Researcher: An aspartate sits beside a hydrophobic patch on a helix of our target, the addiction module toxin RelE from Gammaproteobacteria.

The target sequence is MLRIFETKYFYKWAEAHNIEDNSLVKAIDELCYGNTDGDLGGFLHKKRVARQGQGKSKGYRTIIALKIDEKAFFVYGFAKNDLGNIDTKTLKAFKQLAKDFMSMNNTQIELALSNKELFEVDNHGKK

The starting nanobody is QVQLVESGGGLVQPGRSLRLSCAASGYSISLGVLAWYRQAPGKQRELVASITFLGSTDYADSVKGRFTISRDNGKNTVYLQMNSLKPEDTAVYYCNVGLPGYWGQGTQVTVSS

Backbone model:
């Protein structure tokens, strides 16, 4: 079963923008079937998440670190009109984070959850 | 309201060392990418060093072997140890949390004989 996490930064951003957990789970499901808005390399994908009451074409863009059949991390979110494309230095930073997230063992993950540095999205058996 | 406060800059002679600190508030560095950038007069800001939360580091070629980035999650602080300083290291050094664009005010480092 794939586990889905949000960083503390993304969690607060998603809360401020009223992004529902259902939209996050749907985005991960679509990524697992190869439906990405951009493969950035190094486990990273750009993926749109629908705004409350709006279609995906007007939704938020997110950066997701994904290892198929294992775990996914929502790392960063932005509205289409807030930022253009991610510059090279920022992308390098995201790739380094993705490597670290994929290297976390269960003890490190549970500690991060306990300390509210990560938040788990309920992926109730869905694939 | 993220706040990054750099300290530790100053005027030093070539070959000497300085240690820069960047204390963060309003942002936990525990799962973040932290970086030091520098900007010399009339030049573009350049990456000096970065560190991830599991300790992966990256350095500009011009500082490898002389500079060391480190972090203390308990103090919510990132450091830059600068050894064997050269005149070309003269710049304002900025702390950055990598996502997105929180910057400190900068601290001046001047290396002059």
């Amino acid at each position: 079963m794939l586990r889905i996490f949000e960083t503390k930064y993304f969690y607060k951003w998603a809360e401020a923008h009223n992004i529902e957990d259902n939209s996050l789970v749907k985005a991960i499901d679509e990524l697992c079937y190869g439906n990405t808005d951009g493969d950035l390399g190094g486990f990273l994908h750009k993926k749109r998440v629908a705004r409350q009451g709006q279609g995906k074409s007007k939704g938020y863009r997110t950066i997701i670190a994904l290892k198929i059949d294992e775990k996914a991390f929502f790392v960063y979110g932005f509205a289409k009109n807030d930022l253009g494309n991610i510059d090279t230095k920022t992308l390098k930073a995201f790739k380094q984070l993705a490597k670290d997230f994929m290297s976390m063992n269960n003890t490190q993950i549970e500690l991060a959850l306990s300390n509210k540095e990560l938040f788990e999205v309920d992926n109730h058996g869905k694939k | 309201q993220v706040q990054l406060v750099e300290s530790g800059g100053g005027l030093v002679q070539p070959g000497r060392s300085l240690r820069l600190s960047c204390a963060a508030s309003g942002y936990s560095i525990s799962l973040g990418v932290l970086a030091w950038y520098r900007q010399a007069p009339g030049k573009q800001r350049e990456l000096v060093a970065s560190i991830t939360f599991l300790g992966s580091t990256d350095y500009a070629d011009s500082v490898k072997g002389r500079f060391t980035i480190s972090r203390d999650n308990g103090k919510n602080t990132v450091y830059l140890q600068m050894n064997s300083l050269k005149p070309e290291d003269t710049a304002v050094y900025y702390c950055n949390v990598g996502l997105p664009g929180y910057w400190g005010q900068g601290t001046q480092v001047t290396v002059s004989s």

Modeller: All structures and binding effects here are computed predictions, not measurements. Numbering runs sequentially along each chain, with no antibody scheme.

Researcher: The first mutant changes the binder's F to I at position 53 and P to Q at position 100. F53 lies against target L97, D100, F101 and M104, while P100 touches target Y9 and Y76. In which direction does this push binding?

Modeller: Sharply downward, by prediction. No reliable bound arrangement emerges, and this pair cannot tell us which swap is responsible. The parent sequence changes only when a mutant improves on it.

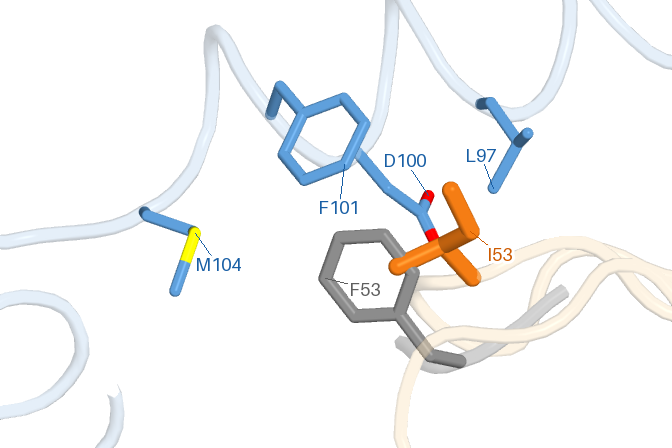
F to I at position 53 is overlaid on the parent's pose, with the old side chain gray, the new orange, and target L97, D100, F101 and M104 blue. Dashes in these pictures mark polar contacts in a single prediction; some don't hold up in repeat predictions, and the text doesn't count them.

Researcher: Binder G32, in CDR1, only grazes target L97. Any binding benefit from G to D at position 32?

Modeller: Yes, a large predicted benefit, and D32 joins the parent sequence. It still only grazes L97, so its contacts don't explain the gain. Elsewhere, binder L47 and D58 settle against target K89 and K92 respectively, while binder L99 and P100 lose packing with target L97 and Y9.

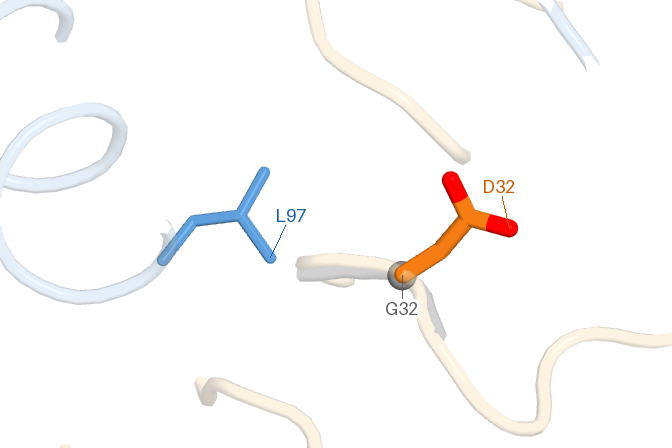
G to D at position 32 is shown beside target L97.

Researcher: Which direction does binding move with F to I at position 53 alone? That CDR2 ring covers target L97, F101 and M104, with a backbone hydrogen bond to target D100.

Modeller: Steeply downward in the model, with no dependable pose. Isoleucine is also hydrophobic, but its smaller, branched shape probably cannot replace a flat ring.

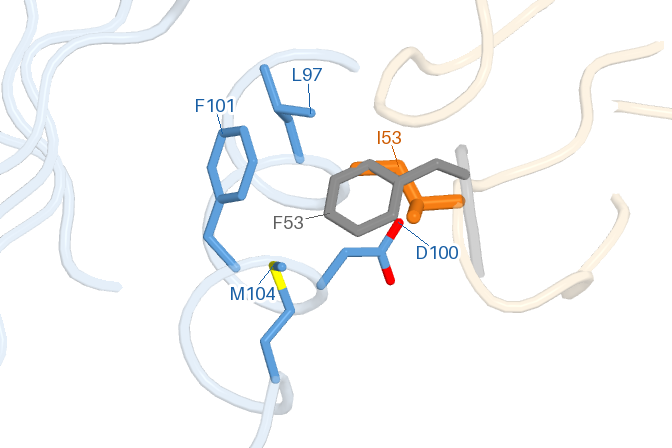
F to I at position 53 appears with target L97, D100, F101 and M104.

Researcher: Binder L31 touches target E117. Binder L99, in CDR3, contacts target F94 and has a backbone hydrogen bond to target Y76. With L to F at position 31 and L to T at position 99, is the binder less sticky?

Modeller: Yes, it is predicted to be far less sticky, and it finds no convincing placement. The ring might crowd its neighbours, or threonine might cover too little hydrophobic surface.

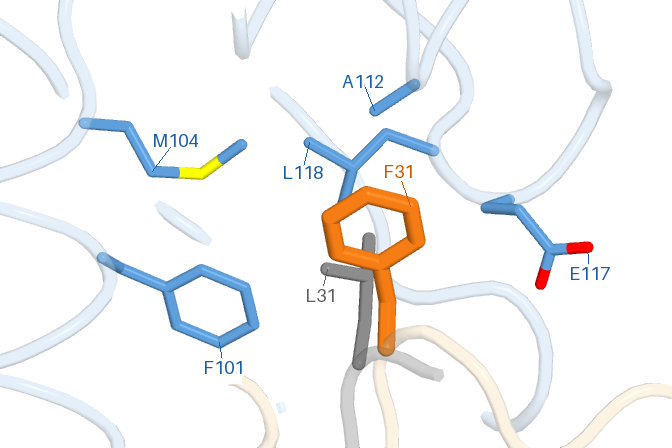
L to F at position 31 appears with target F101, M104, A112, E117 and L118.

Researcher: Take F to T at position 53, on the hydrophobic patch, with D to L at position 58, whose aspartate forms a salt bridge with target K92. In which direction do they push binding?

Modeller: Far downward, the prediction says, leaving the pose uncertain. Threonine offers little nonpolar surface and leucine cannot pair with a charge, so either could contribute.

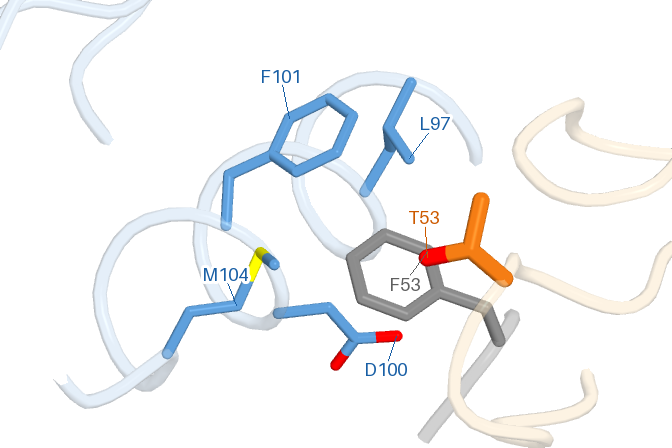
F to T at position 53 is drawn with target L97, D100, F101 and M104.

Researcher: Any benefit from L to N at position 99, where the binder meets target Y76 and F94?

Modeller: None. It's a large predicted liability, without a trustworthy pose. A polar amide is probably a poor substitute for leucine beside those aromatic rings.

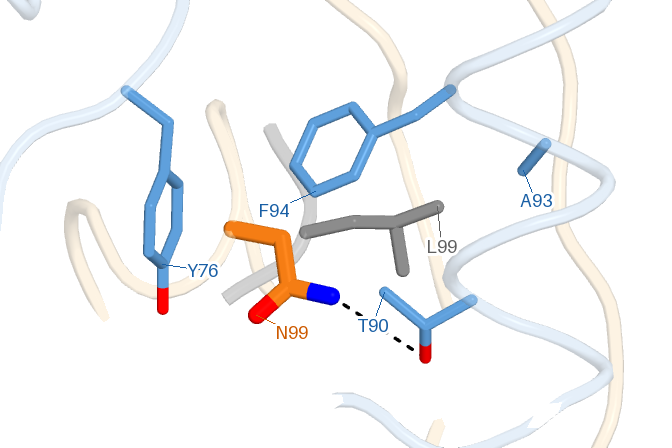
L to N at position 99 appears with target Y76, T90, A93 and F94.

Researcher: Binder S28, in CDR1, hydrogen-bonds to target E117. Which direction does binding move with S to D at position 28?

Modeller: Predicted binding falls a long way. D28 rests against E117 without that hydrogen bond, and the neighbouring negative charges likely repel.

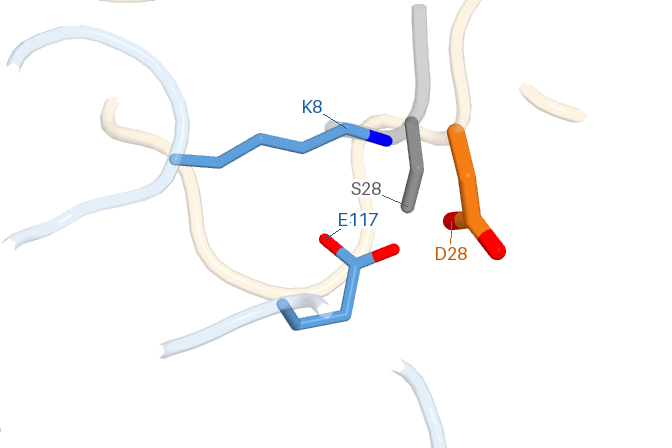
S to D at position 28 is shown with target K8 and E117.

Researcher: Return to the binder residues on the hydrophobic patch and target K92. With F to Y at position 53 and D to Y at position 58, does it become less sticky?

Modeller: Yes, much less sticky in the prediction, with no settled pose. An added hydroxyl may suit the patch poorly, and Y58 cannot form the salt bridge, but the effects aren't separated here.

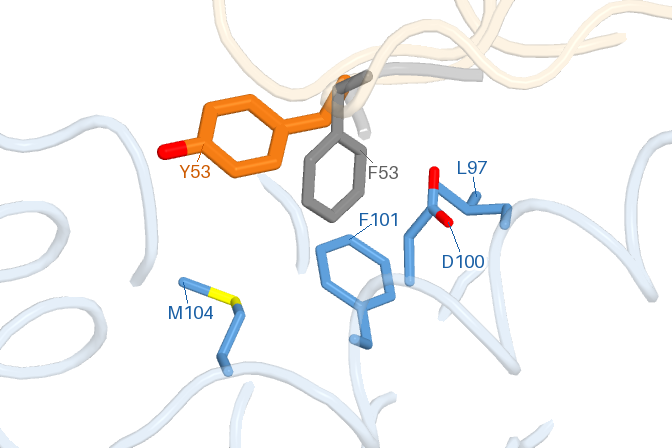
F to Y at position 53 appears with target L97, D100, F101 and M104.

Researcher: Binder Y27 brushes target K8 and Y9, and binder F53 covers the patch. Where do Y to M at position 27 and F to L at position 53 push binding?

Modeller: Strongly downward, as computed, and no clear complex forms. Losing the ring at 53 would fit the isoleucine result, although M27 may share the blame.

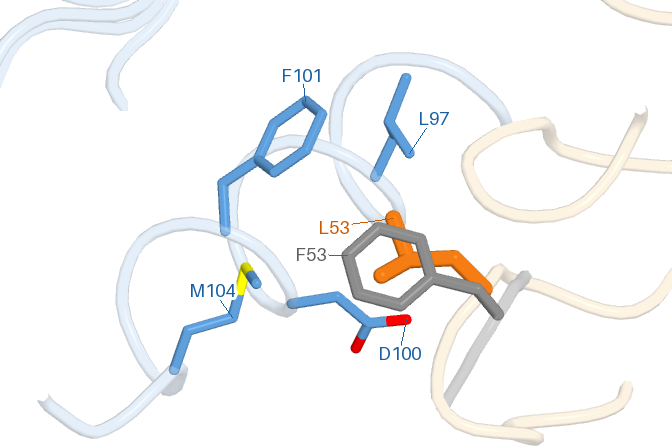
F to L at position 53 is drawn with target L97, D100, F101 and M104.

Researcher: Any benefit from S to T at position 28 with D to S at position 32? The old residues hydrogen-bond to target E117 and graze target L97, respectively.

Modeller: None. The expected cost is large. T28 touches E117 without the hydrogen bond, and S32 still grazes L97. The binder shifts, losing packing against target Y9, K89 and K92. The missing bond or the loss of D32 could each be responsible.

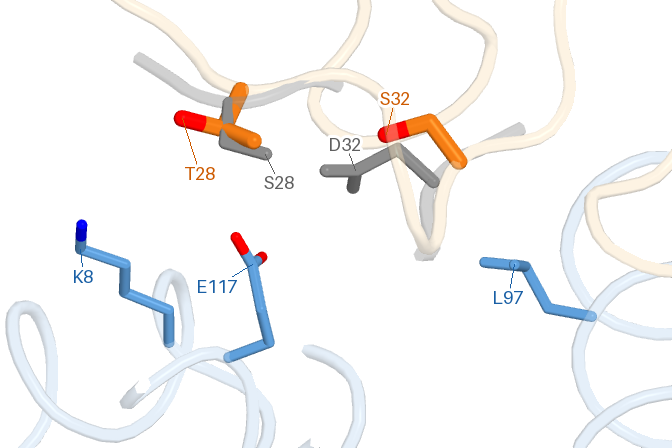
S to T at position 28 and D to S at position 32 appear with target K8, L97 and E117.

Researcher: Binder L31 leans on target E117, while binder Y59 hardly reaches target K89. Which direction does binding move with L to W at position 31 and Y to K at position 59?

Modeller: Far downward in the model. W31 reaches target M104, A112 and E117, but binder S28 loses its hydrogen bond to E117, and K59 makes no lasting contact. The bulky ring may disturb that bond, though neither swap is isolated.

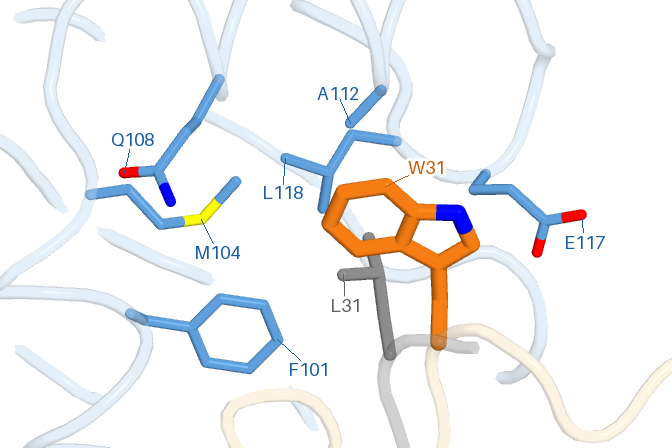
L to W at position 31 is shown among target F101, M104, Q108, A112, E117 and L118.

Researcher: Binder S56, in CDR2, skims target Q96 and D100. With S to E at position 56, is the binder less sticky?

Modeller: Yes, less sticky by prediction. E56 skims only Q96, and its negative charge is probably unwelcome near target D100.

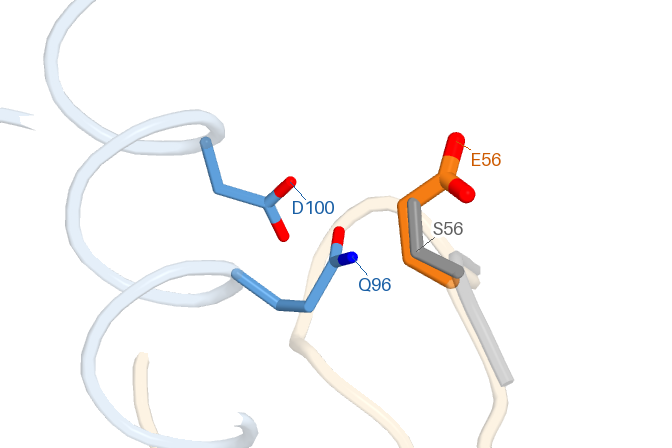
S to E at position 56 appears beside target Q96 and D100.

Researcher: Binder V33 lightly touches target A93 and L97. In which direction does V to P at position 33 push binding?

Modeller: Downward, as modelled, even though P33 now presses against L97. The contacts don't explain it. Proline may restrict the CDR1 backbone unfavorably.

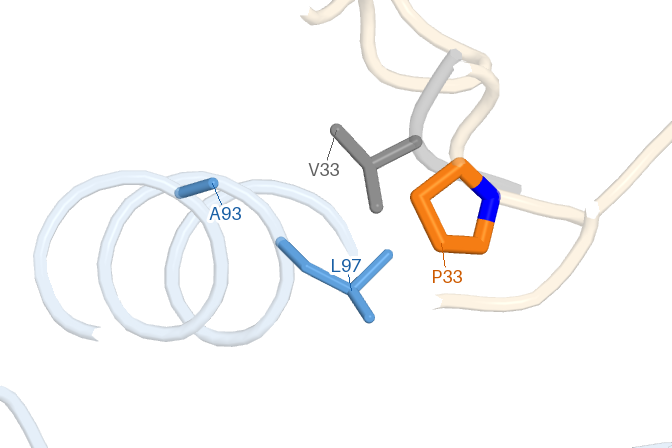
V to P at position 33 is drawn with target A93 and L97.

Researcher: Any benefit from F to Y at position 53 alone, where the ring meets target L97, D100, F101 and M104?

Modeller: None. It's a major predicted liability, with no credible pose. Tyrosine adds only a hydroxyl, so the patch seems to need both phenylalanine's shape and its nonpolar tip.

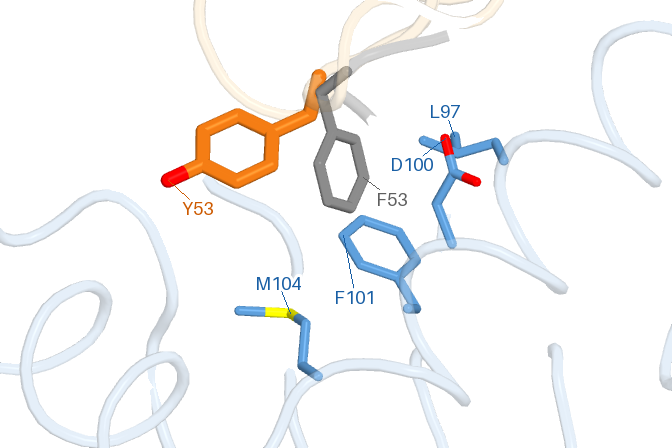
F to Y at position 53 is shown with target L97, D100, F101 and M104.

Researcher: Binder S56 skims target Q96 and D100, and binder G101, in CDR3, grazes target Y9. Which direction does binding move with S to R at position 56 and G to N at position 101?

Modeller: Upward in the prediction, and both swaps enter the parent sequence. R56 forms a salt bridge with target D100, hydrogen-bonds to target S103 and lies against target K99 despite their like charges. N101 hydrogen-bonds to target K89. The pose shifts, adding packing such as binder L31 on target F101 and losing some, including binder P100 on target Y76. Charge pairing with D100 would fit glutamate's opposite result, but either swap may contribute.

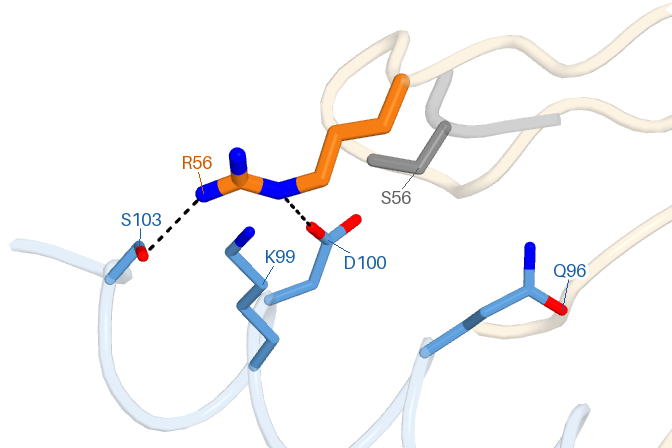
S to R at position 56 appears with target Q96, K99, D100 and S103.

Researcher: Binder S30 touches and hydrogen-bonds to target E117, while binder G98, in CDR3, just reaches target A93. With S to G at position 30 and G to F at position 98, is the binder less sticky?

Modeller: No, it is predicted to be stickier, and both are kept. F98 spreads across target T90, A93 and F94, while G30 only brushes E117. Binder Y27 and S28 gain contacts with target K8, and binder Y37, N96 and N101 lose theirs with target K89. The ring plausibly fills space that glycine leaves empty, though its effect isn't separated from G30's.

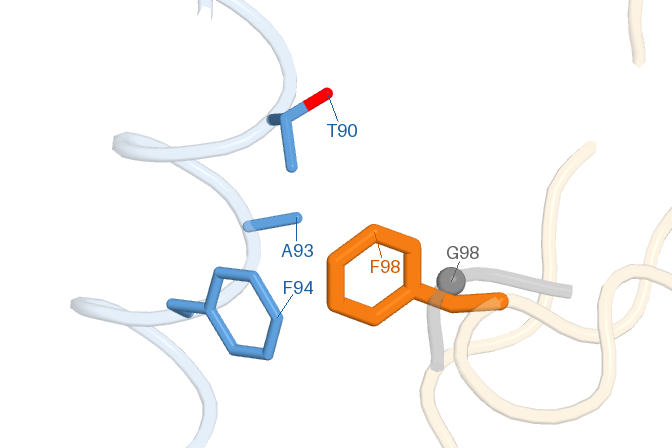
G to F at position 98 is shown with target T90, A93 and F94.

Researcher: Which design is best overall?

Modeller: This last mutant, carrying G30, D32, R56, F98 and N101. It is predicted to bind far better than the start, with a confidently modelled interface.

Its sequence is QVQLVESGGGLVQPGRSLRLSCAASGYSIGLDVLAWYRQAPGKQRELVASITFLGRTDYADSVKGRFTISRDNGKNTVYLQMNSLKPEDTAVYYCNVFLPNYWGQGTQVTVSS

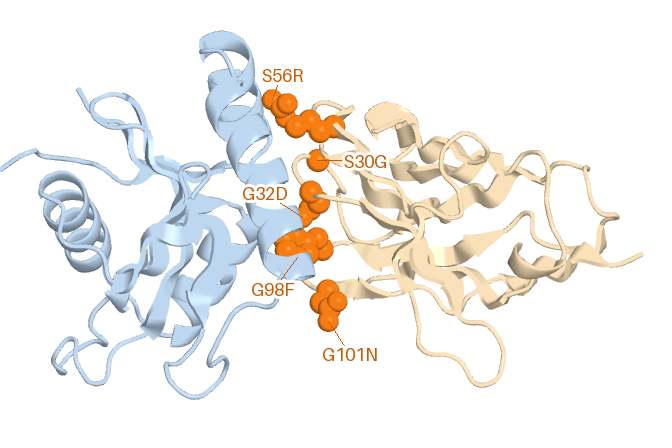
The final complex shows the target in pale blue and the binder in pale orange, with side chains that differ from the start as orange spheres.

Researcher: What does this target want from a binder?

Modeller: The predictions favor phenylalanine at binder position 53, against target L97, F101 and M104. Beside it, target D100 takes hydrogen bonds from binder T52 and the backbone at 53 and 54, plus a salt bridge from R56. In CDR3, they favor hydrophobic F98 and L99 around target F94. In CDR1, they favor S28 hydrogen-bonding to target E117, a moderately sized leucine at 31, and D32, whose benefit remains unexplained. Binder D58 keeps its salt bridge with target K92.

They argue against replacing F53, even with tyrosine, and against acidic side chains at 28 or 56, polar ones at 99, and proline at 33. Large rings at 31 also look unfavorable, though that evidence comes only from paired swaps.